The target is GTP cyclohydrolase 1 feedback regulatory protein from Saprolegniaceae, possibly a single domain of it: MFLLVSTEVTVTTGPTIVGDETSDADLMKTLGARLVQAKCQTYKHYAVAAPPRAVLDQLERLGFELKGMSGLGQSLVWTLHKGS

The starting design is a 93-residue minibinder: SVLEEASRRLADIYDDVRDEIEEAVDDPDPDDAHLDLVERVQRRLQRIVDELARDLNADQRRELLRFMQDNRRHMLFFIVREYNRRARRRRHQ

Co-folded model of the target and the binder:
Amino acid sequence: MFLLVSTEVTVTTGPTIVGDETSDADLMKTLGARLVQAKCQTYKHYAVAAPPRAVLDQLERLGFELKGMSGLGQSLVWTLHKGS
Amino acid sequence: SVLEEASRRLADIYDDVRDEIEEAVDDPDPDDAHLDLVERVQRRLQRIVDELARDLNADQRRELLRFMQDNRRHMLFFIVREYNRRARRRRHQ
Repeated sequence: MFLLVSTEVTVTTGPTIVGDETSDADLMKTLGARLVQAKCQTYKHYAVAAPPRAVLDQLERLGFELKGMSGLGQSLVWTLHKGS
Repeated sequence: SVLEEASRRLADIYDDVRDEIEEAVDDPDPDDAHLDLVERVQRRLQRIVDELARDLNADQRRELLRFMQDNRRHMLFFIVREYNRRARRRRHQ
């Protein structure tokens, strides 16, 4: 199972995007994520107030392994995987 | 406008990735194929930004970059969601 983590603003601050409307609700609850909708968007995503580093550390403790990181300008996305 | 062209190129990627997700799920090593797909999409998105930004001023570049960053995030979440869903279905067949 793959999971994405994305910056919303910067690497050093929250919120951190961790899912979408179809994400596992139990995992989102464990991460402390809340489903939110940006004002000008038609979709919702899960966000955590914590900065990306804290979220990534928590995911590592839950058995996720970092597989990659990519950026576009100042926006970063991490790809994580947990074996089945 | 440049944003209209960016939107057309994003739509082209969405059309392509629907088939490419299925190809990754059917690959002998599906998880590696998925990671390769994500990397190819990332490179394609970067190339679009580089090409469209070539003749833009600073304000126009910031607007394009913000637009592409938001759309990139949404596209990557879409790809991962659809891969996970289809890979789970394949395992149960």

The binder's second and third helices lie against target strands bearing Phe2, Leu4, Ser70, Leu72 and Val77, and reach the loop around Gly19 and Asp20. All structures here are modeled, so every effect on binding is a prediction, not a measurement. Each trial makes one substitution in the working design, the best binder so far.

## Trial 1: Leu35

Binder Leu35, on helix 2, rests against target Phe2 and Lys67. If the binder carried leucine 35 to serine, would predicted binding get stronger?

No, it would weaken greatly. Serine only grazes those residues, and is probably too short and polar to cover the ring and the lysine's carbon chain.

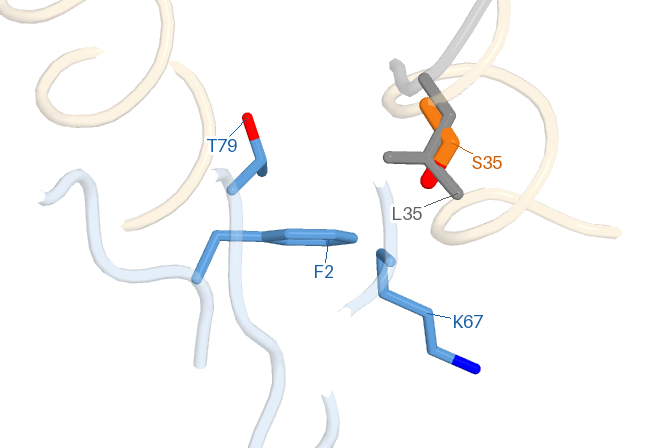
Leucine 35 to serine beside target Phe2 and Lys67, with the old side chain gray, the new one orange and target residues blue. The close-ups each come from a single predicted structure, whose polar contacts are dashed; the text goes by what most predictions agree on, which may be fewer bonds.

## Trial 2: Arg72

Binder Arg72, on helix 3, hydrogen-bonds to target Ser70 and Ser75 and touches Gly71, Leu72 and Val77. Does arginine 72 to glutamate compromise predicted binding?

Yes, it does. Glutamate bonds to the backbone of target Leu72 but loses the serines and Val77, suggesting that arginine's reach and hydrogen-bond donors matter.

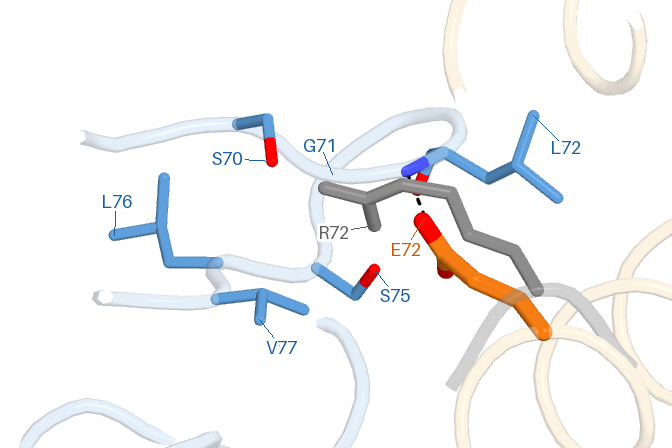
Arginine 72 to glutamate near target Ser70, Leu72, Ser75 and Val77.

## Trial 3: Gln69

Binder Gln69, on helix 3, hydrogen-bonds to the backbone of target Leu72 and touches Ser75. With glutamine 69 to leucine, is the binder predicted to become less sticky?

Yes, far less sticky. No reliable bound arrangement emerges, so new contacts are unknown. Leucine's side chain cannot hydrogen-bond, which may leave the target's backbone without a partner.

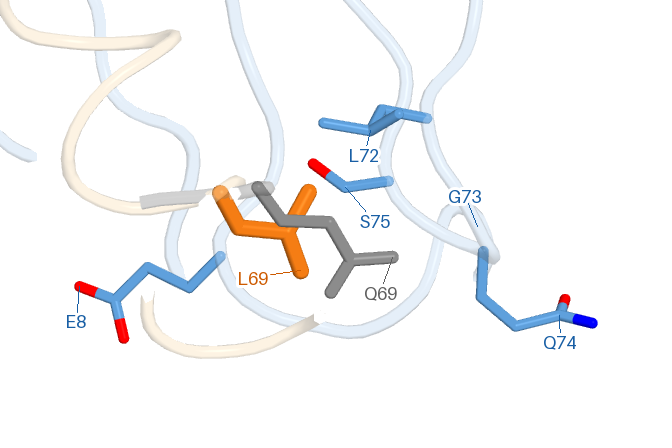
Glutamine 69 to leucine near target Leu72, Gly73, Gln74 and Ser75.

## Trial 4: His34

Binder His34, on helix 2, leans on target Phe2. Is histidine 34 to phenylalanine expected to damage binding?

It isn't; predicted binding improves. The partner is still Phe2, which probably prefers a nonpolar ring to a polar one. Phe34 joins the working design.

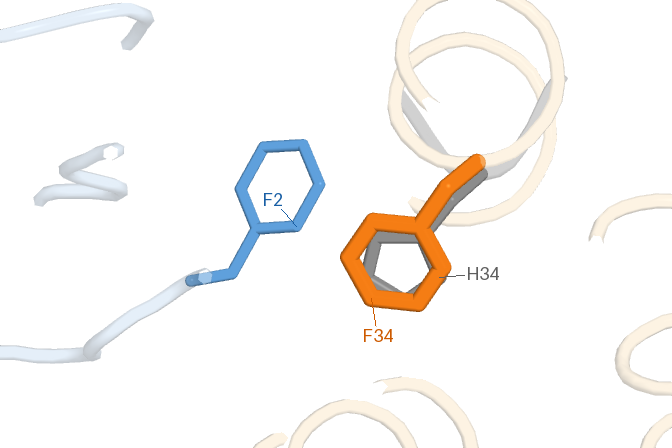
Histidine 34 to phenylalanine beside target Phe2.

## Trial 5: Phe77

Binder Phe77, on helix 3, covers target Leu4, Ile17, Val18 and Gly19. Is the binder improved by phenylalanine 77 to leucine?

It appears not; predicted binding worsens. Leucine retains only Leu4 and Gly19, apparently giving up coverage with no polar bond in return.

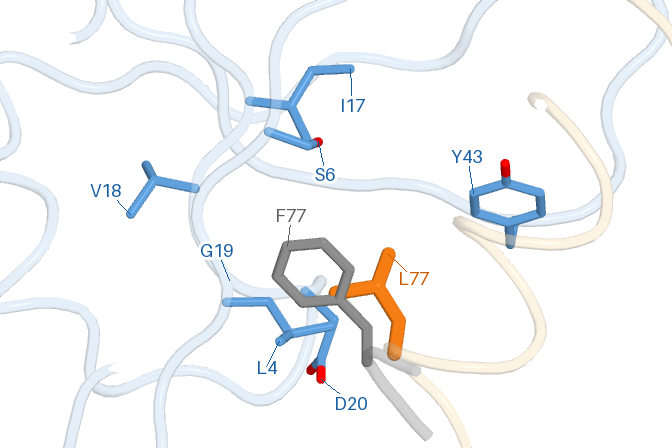
Phenylalanine 77 to leucine near target Leu4, Ile17, Val18 and Gly19.

## Trial 6: Arg73

Binder Arg73 hydrogen-bonds to target Ser6 and the Thr7 backbone, and lies against Ile17. Would arginine 73 to glutamine strengthen modeled binding?

No, it would weaken instead. Glutamine merely brushes target Ser6, Glu8, Ile17 and His45, and is likely too short to settle against them. Neighboring binder Arg72 also loses contacts.

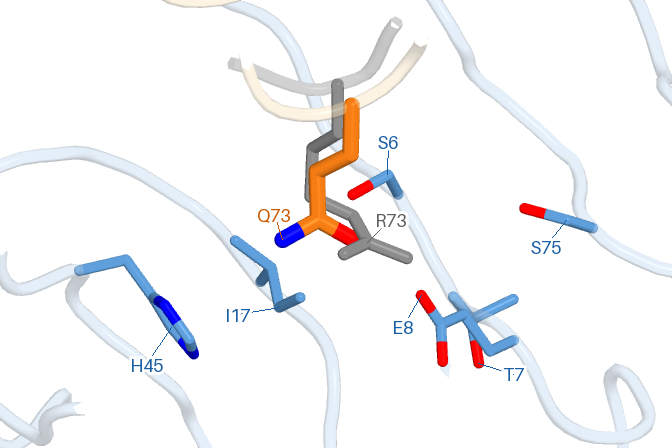
Arginine 73 to glutamine near target Ser6, Thr7, Glu8 and Ile17.

## Trial 7: Phe77

Binder Phe77 still spans target Leu4 and Ile17 through Gly19. Does phenylalanine 77 to valine compromise predicted binding relative to the working design?

Yes, it compromises it. Valine touches only target Asp20. Like leucine, it seems to surrender nonpolar contact without offering a hydrogen bond.

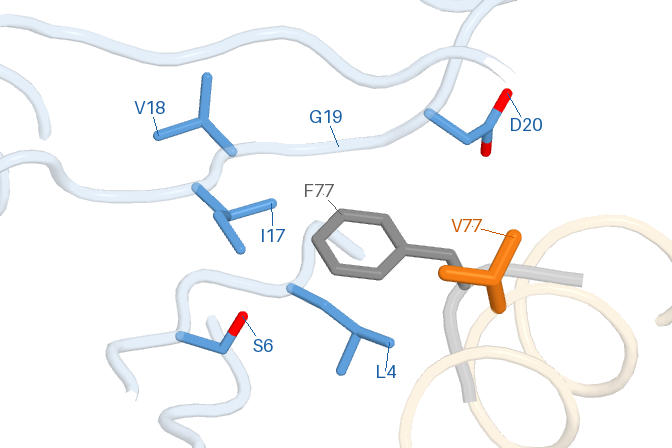
Phenylalanine 77 to valine near target Leu4, Ile17, Gly19 and Asp20.

## Trial 8: Leu76

Binder Leu76, on helix 3, meets target Val77. Does leucine 76 to isoleucine make the modeled binder less sticky?

Yes, much less, and the model cannot place the binder with confidence. Isoleucine is the same size but branches nearer the backbone, so shape may be critical here.

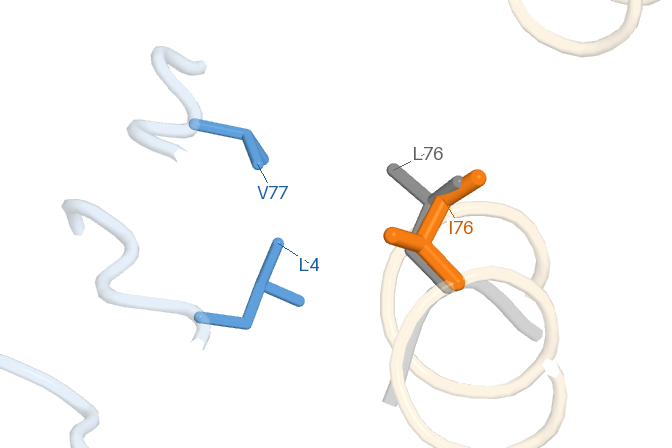
Leucine 76 to isoleucine near target Leu4 and Val77.

## Trial 9: Val80

Binder Val80, on helix 3, sits against target Phe2 and Leu4. Does valine 80 to isoleucine damage predicted binding?

It doesn't; predicted binding is about level. Isoleucine also reaches target Leu3, but one extra carbon seems too little to matter. The working design keeps valine.

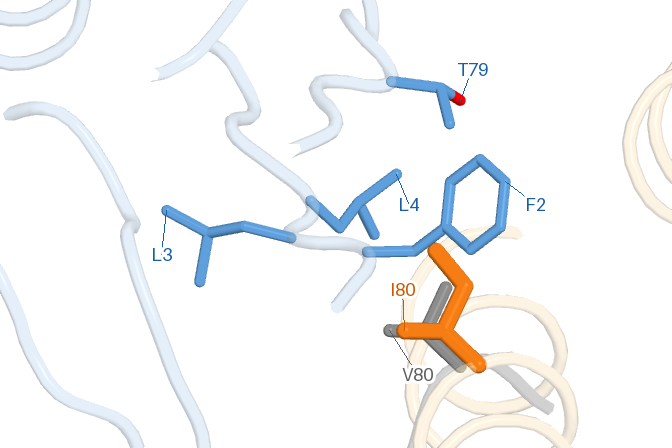
Valine 80 to isoleucine near target Phe2, Leu3 and Leu4.

## Trial 10: Asp31

Binder Asp31, on helix 2, touches target Phe2 and hydrogen-bonds to His81. Is the binder improved by aspartate 31 to alanine?

It appears not; predicted binding worsens sharply, and no dependable complex forms in the model. Alanine cannot bond to His81, a link that may anchor this end of the helix.

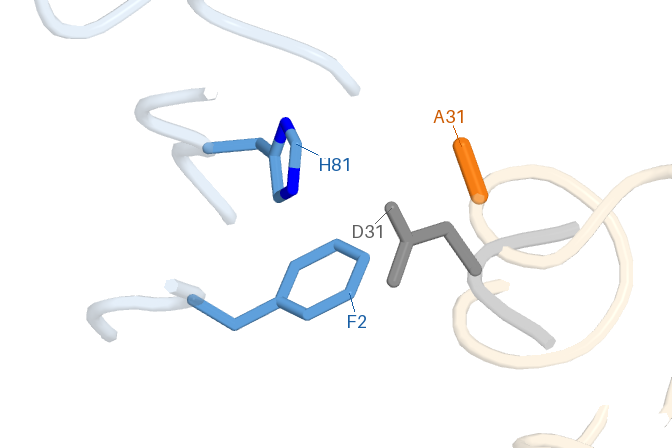
Aspartate 31 to alanine near target Phe2 and His81.

## Trial 11: Tyr83

Binder Tyr83, on helix 3, also borders target Phe2. If the binder carried tyrosine 83 to tryptophan, would predicted binding get stronger?

No, it would weaken greatly. Tryptophan still meets Phe2, but binder Asp31 leaves Phe2 and His81 for a salt bridge with target Lys67. The bulkier ring may disturb the arrangement around Phe2.

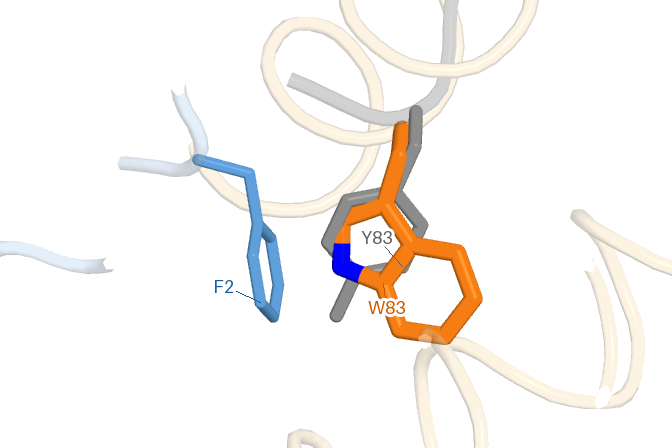
Tyrosine 83 to tryptophan beside target Phe2.

## Trial 12: Val80

Binder Val80 remains in contact with target Phe2 and Leu4. Does valine 80 to phenylalanine compromise predicted binding?

No, it's an improvement. The ring adds target Leu3 and Thr79, and binder Leu76 now reaches Leu4. Phenylalanine probably fills space that valine and isoleucine leave open. Binder Arg72 loses its bond to target Ser70, so that bond seems dispensable. Phe80 is carried forward.

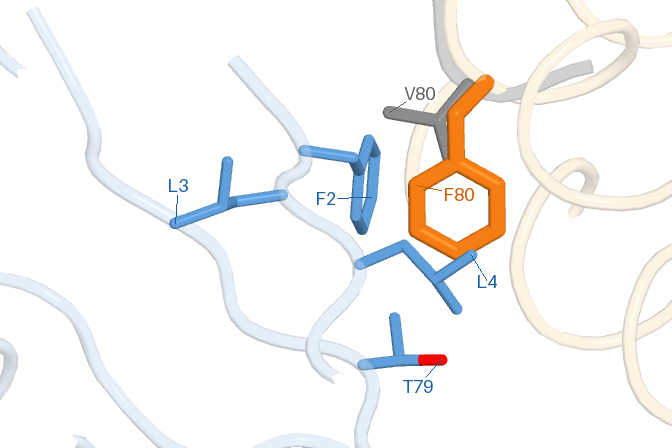
Valine 80 to phenylalanine near target Phe2, Leu3, Leu4 and Thr79.

## Trial 13: Arg72

Binder Arg72 now hydrogen-bonds to the side chain and backbone of target Ser75 and touches Leu72 and Val77. With arginine 72 to histidine, is the binder predicted to become less sticky?

Yes, far less sticky, even though histidine bonds to target Ser70 and Ser75. Binder Gln46 and Leu65 lose touch with target Leu72, and Gln69 moves its backbone bond to target Gln74. The shorter side chain may gain its contacts at its neighbors' expense.

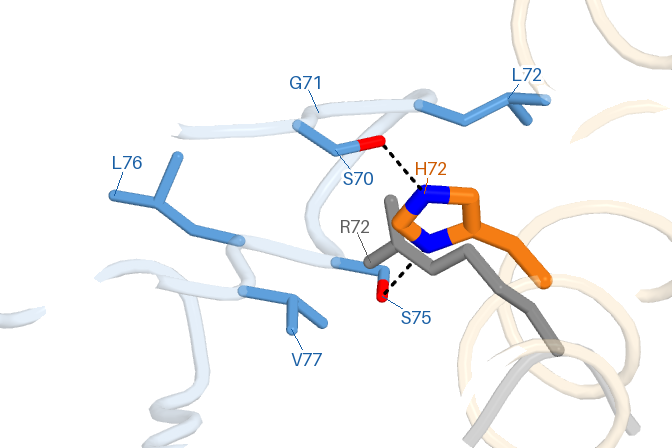
Arginine 72 to histidine near target Ser70, Leu72, Ser75 and Val77.

## Trial 14: Gln69

Binder Gln69 still bonds to the backbone of target Leu72 and touches Ser75. Is glutamine 69 to glutamate expected to damage binding?

It isn't; predicted binding is stable. Glutamate lies along target Gly73 to Ser75 and bonds to the Gln74 backbone, while binder Val49 and Leu65 lose target Leu72. Given leucine's result, a polar link to this turn seems to be what counts. Glutamine stays.

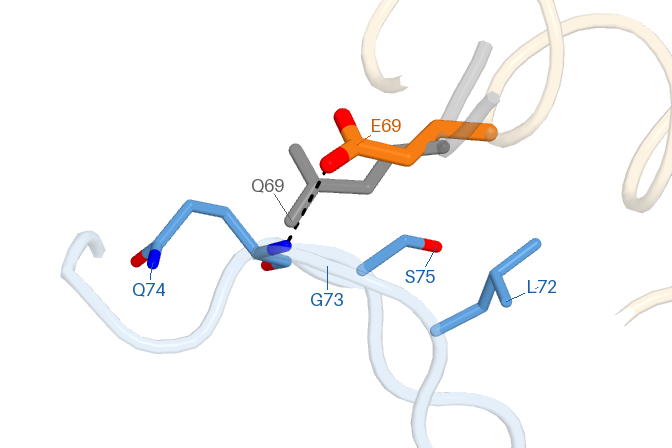
Glutamine 69 to glutamate near target Leu72, Gly73, Gln74 and Ser75.

## Trial 15: Leu35

Binder Leu35 remains against target Phe2 and Lys67. Is the binder improved by leucine 35 to lysine?

It appears not; predicted binding worsens markedly. Lysine loses Phe2 and scarcely reaches Lys67, whose like charge may repel it. As with serine, lost nonpolar contact is a likely cause.

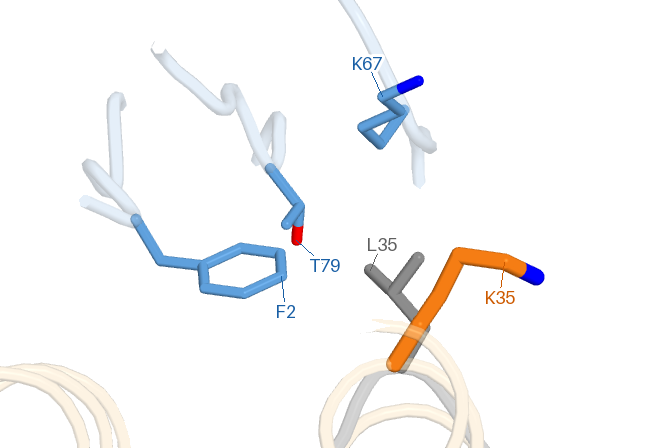
Leucine 35 to lysine near target Phe2 and Lys67.

## Trial 16: Phe77

Binder Phe77 now touches target Leu4 and Ile17 through Asp20. If the binder carried phenylalanine 77 to glutamine, would predicted binding get stronger?

Yes, it would. Glutamine gives up the nonpolar contacts but hydrogen-bonds to the backbone of target Gly19 and touches Asp20. That bond, unavailable to leucine or valine, may explain the gain, although those were tried before Phe80 arrived. Binder Arg81 loses its salt bridge to Asp20 but stays in contact. Gln77 enters the working design.

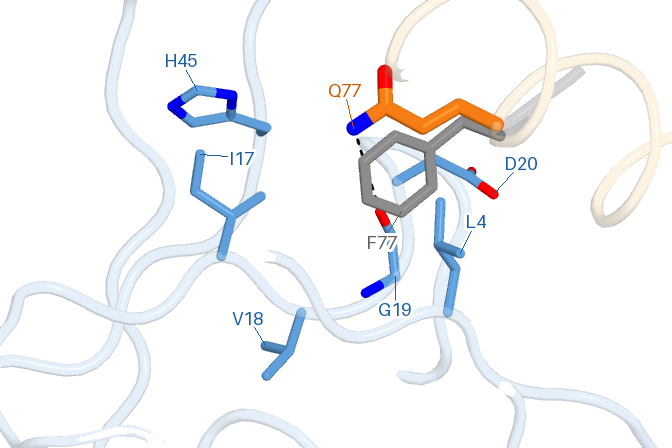
Phenylalanine 77 to glutamine near target Leu4, Gly19 and Asp20.

## Trial 17: Arg72

With Gln77 in place, binder Arg72 still bonds to target Ser75 and touches Leu72 and Val77. Does arginine 72 to histidine compromise predicted binding in this setting?

Yes, though less severely than before. Histidine touches target Gly71, Leu72 and Val77 but makes no hydrogen bond. Binder Leu65 and Gln69 shift as they did earlier, again suggesting that arginine's length helps keep its neighbors seated.

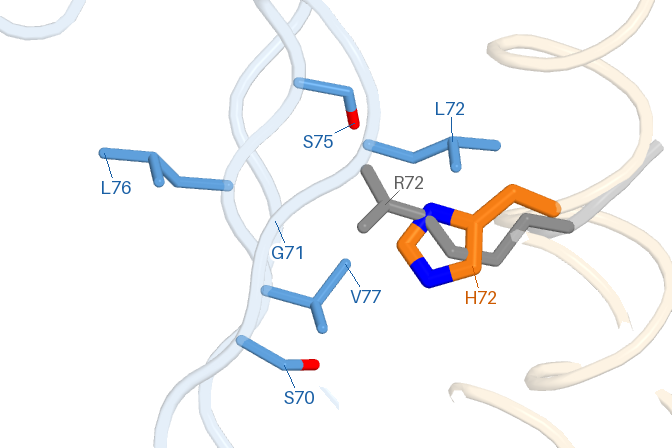
Arginine 72 to histidine near target Gly71, Leu72, Ser75 and Val77.

## What the target wants

The best design combines histidine 34 to phenylalanine, valine 80 to phenylalanine and phenylalanine 77 to glutamine. Its interface is confidently modeled, and it is predicted to bind far better than the start: SVLEEASRRLADIYDDVRDEIEEAVDDPDPDDAFLDLVERVQRRLQRIVDELARDLNADQRRELLRFMQDNRRHMLQFIFREYNRRARRRRHQ

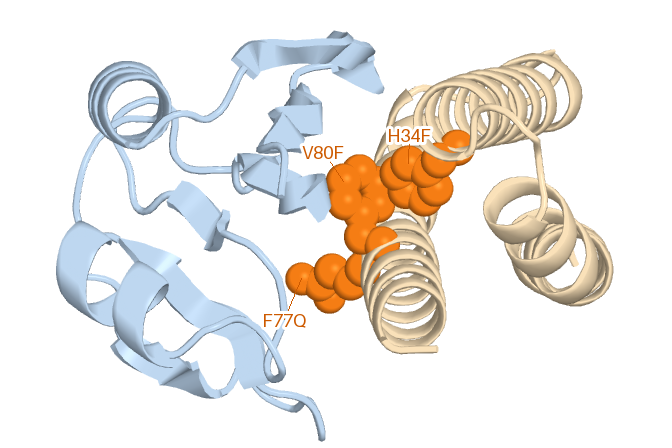
The final complex, with the target pale blue, the binder pale orange and the side chains that differ from the start as orange spheres.

Around target Phe2 and Leu4, the predictions favor closely fitted nonpolar and aromatic binder residues: phenylalanine at 34 and 80, leucine at 35 and 76, and tyrosine at 83. They disfavor a polar or charged residue at 35, isoleucine at 76 and tryptophan at 83.

Around that patch, they favor polar binder side chains that reach a partner: Asp31 for target His81, glutamine or glutamate at 69 for the backbone from Leu72 to Gln74, and Gln77 for the Gly19 backbone. Long arginines are preferred at 72, facing target Ser75 and Val77, and at 73, facing Ile17. The changes to avoid are shortening those arginines, removing the hydrogen-bonding group at 31 or 69, and placing a smaller, purely nonpolar residue at 77.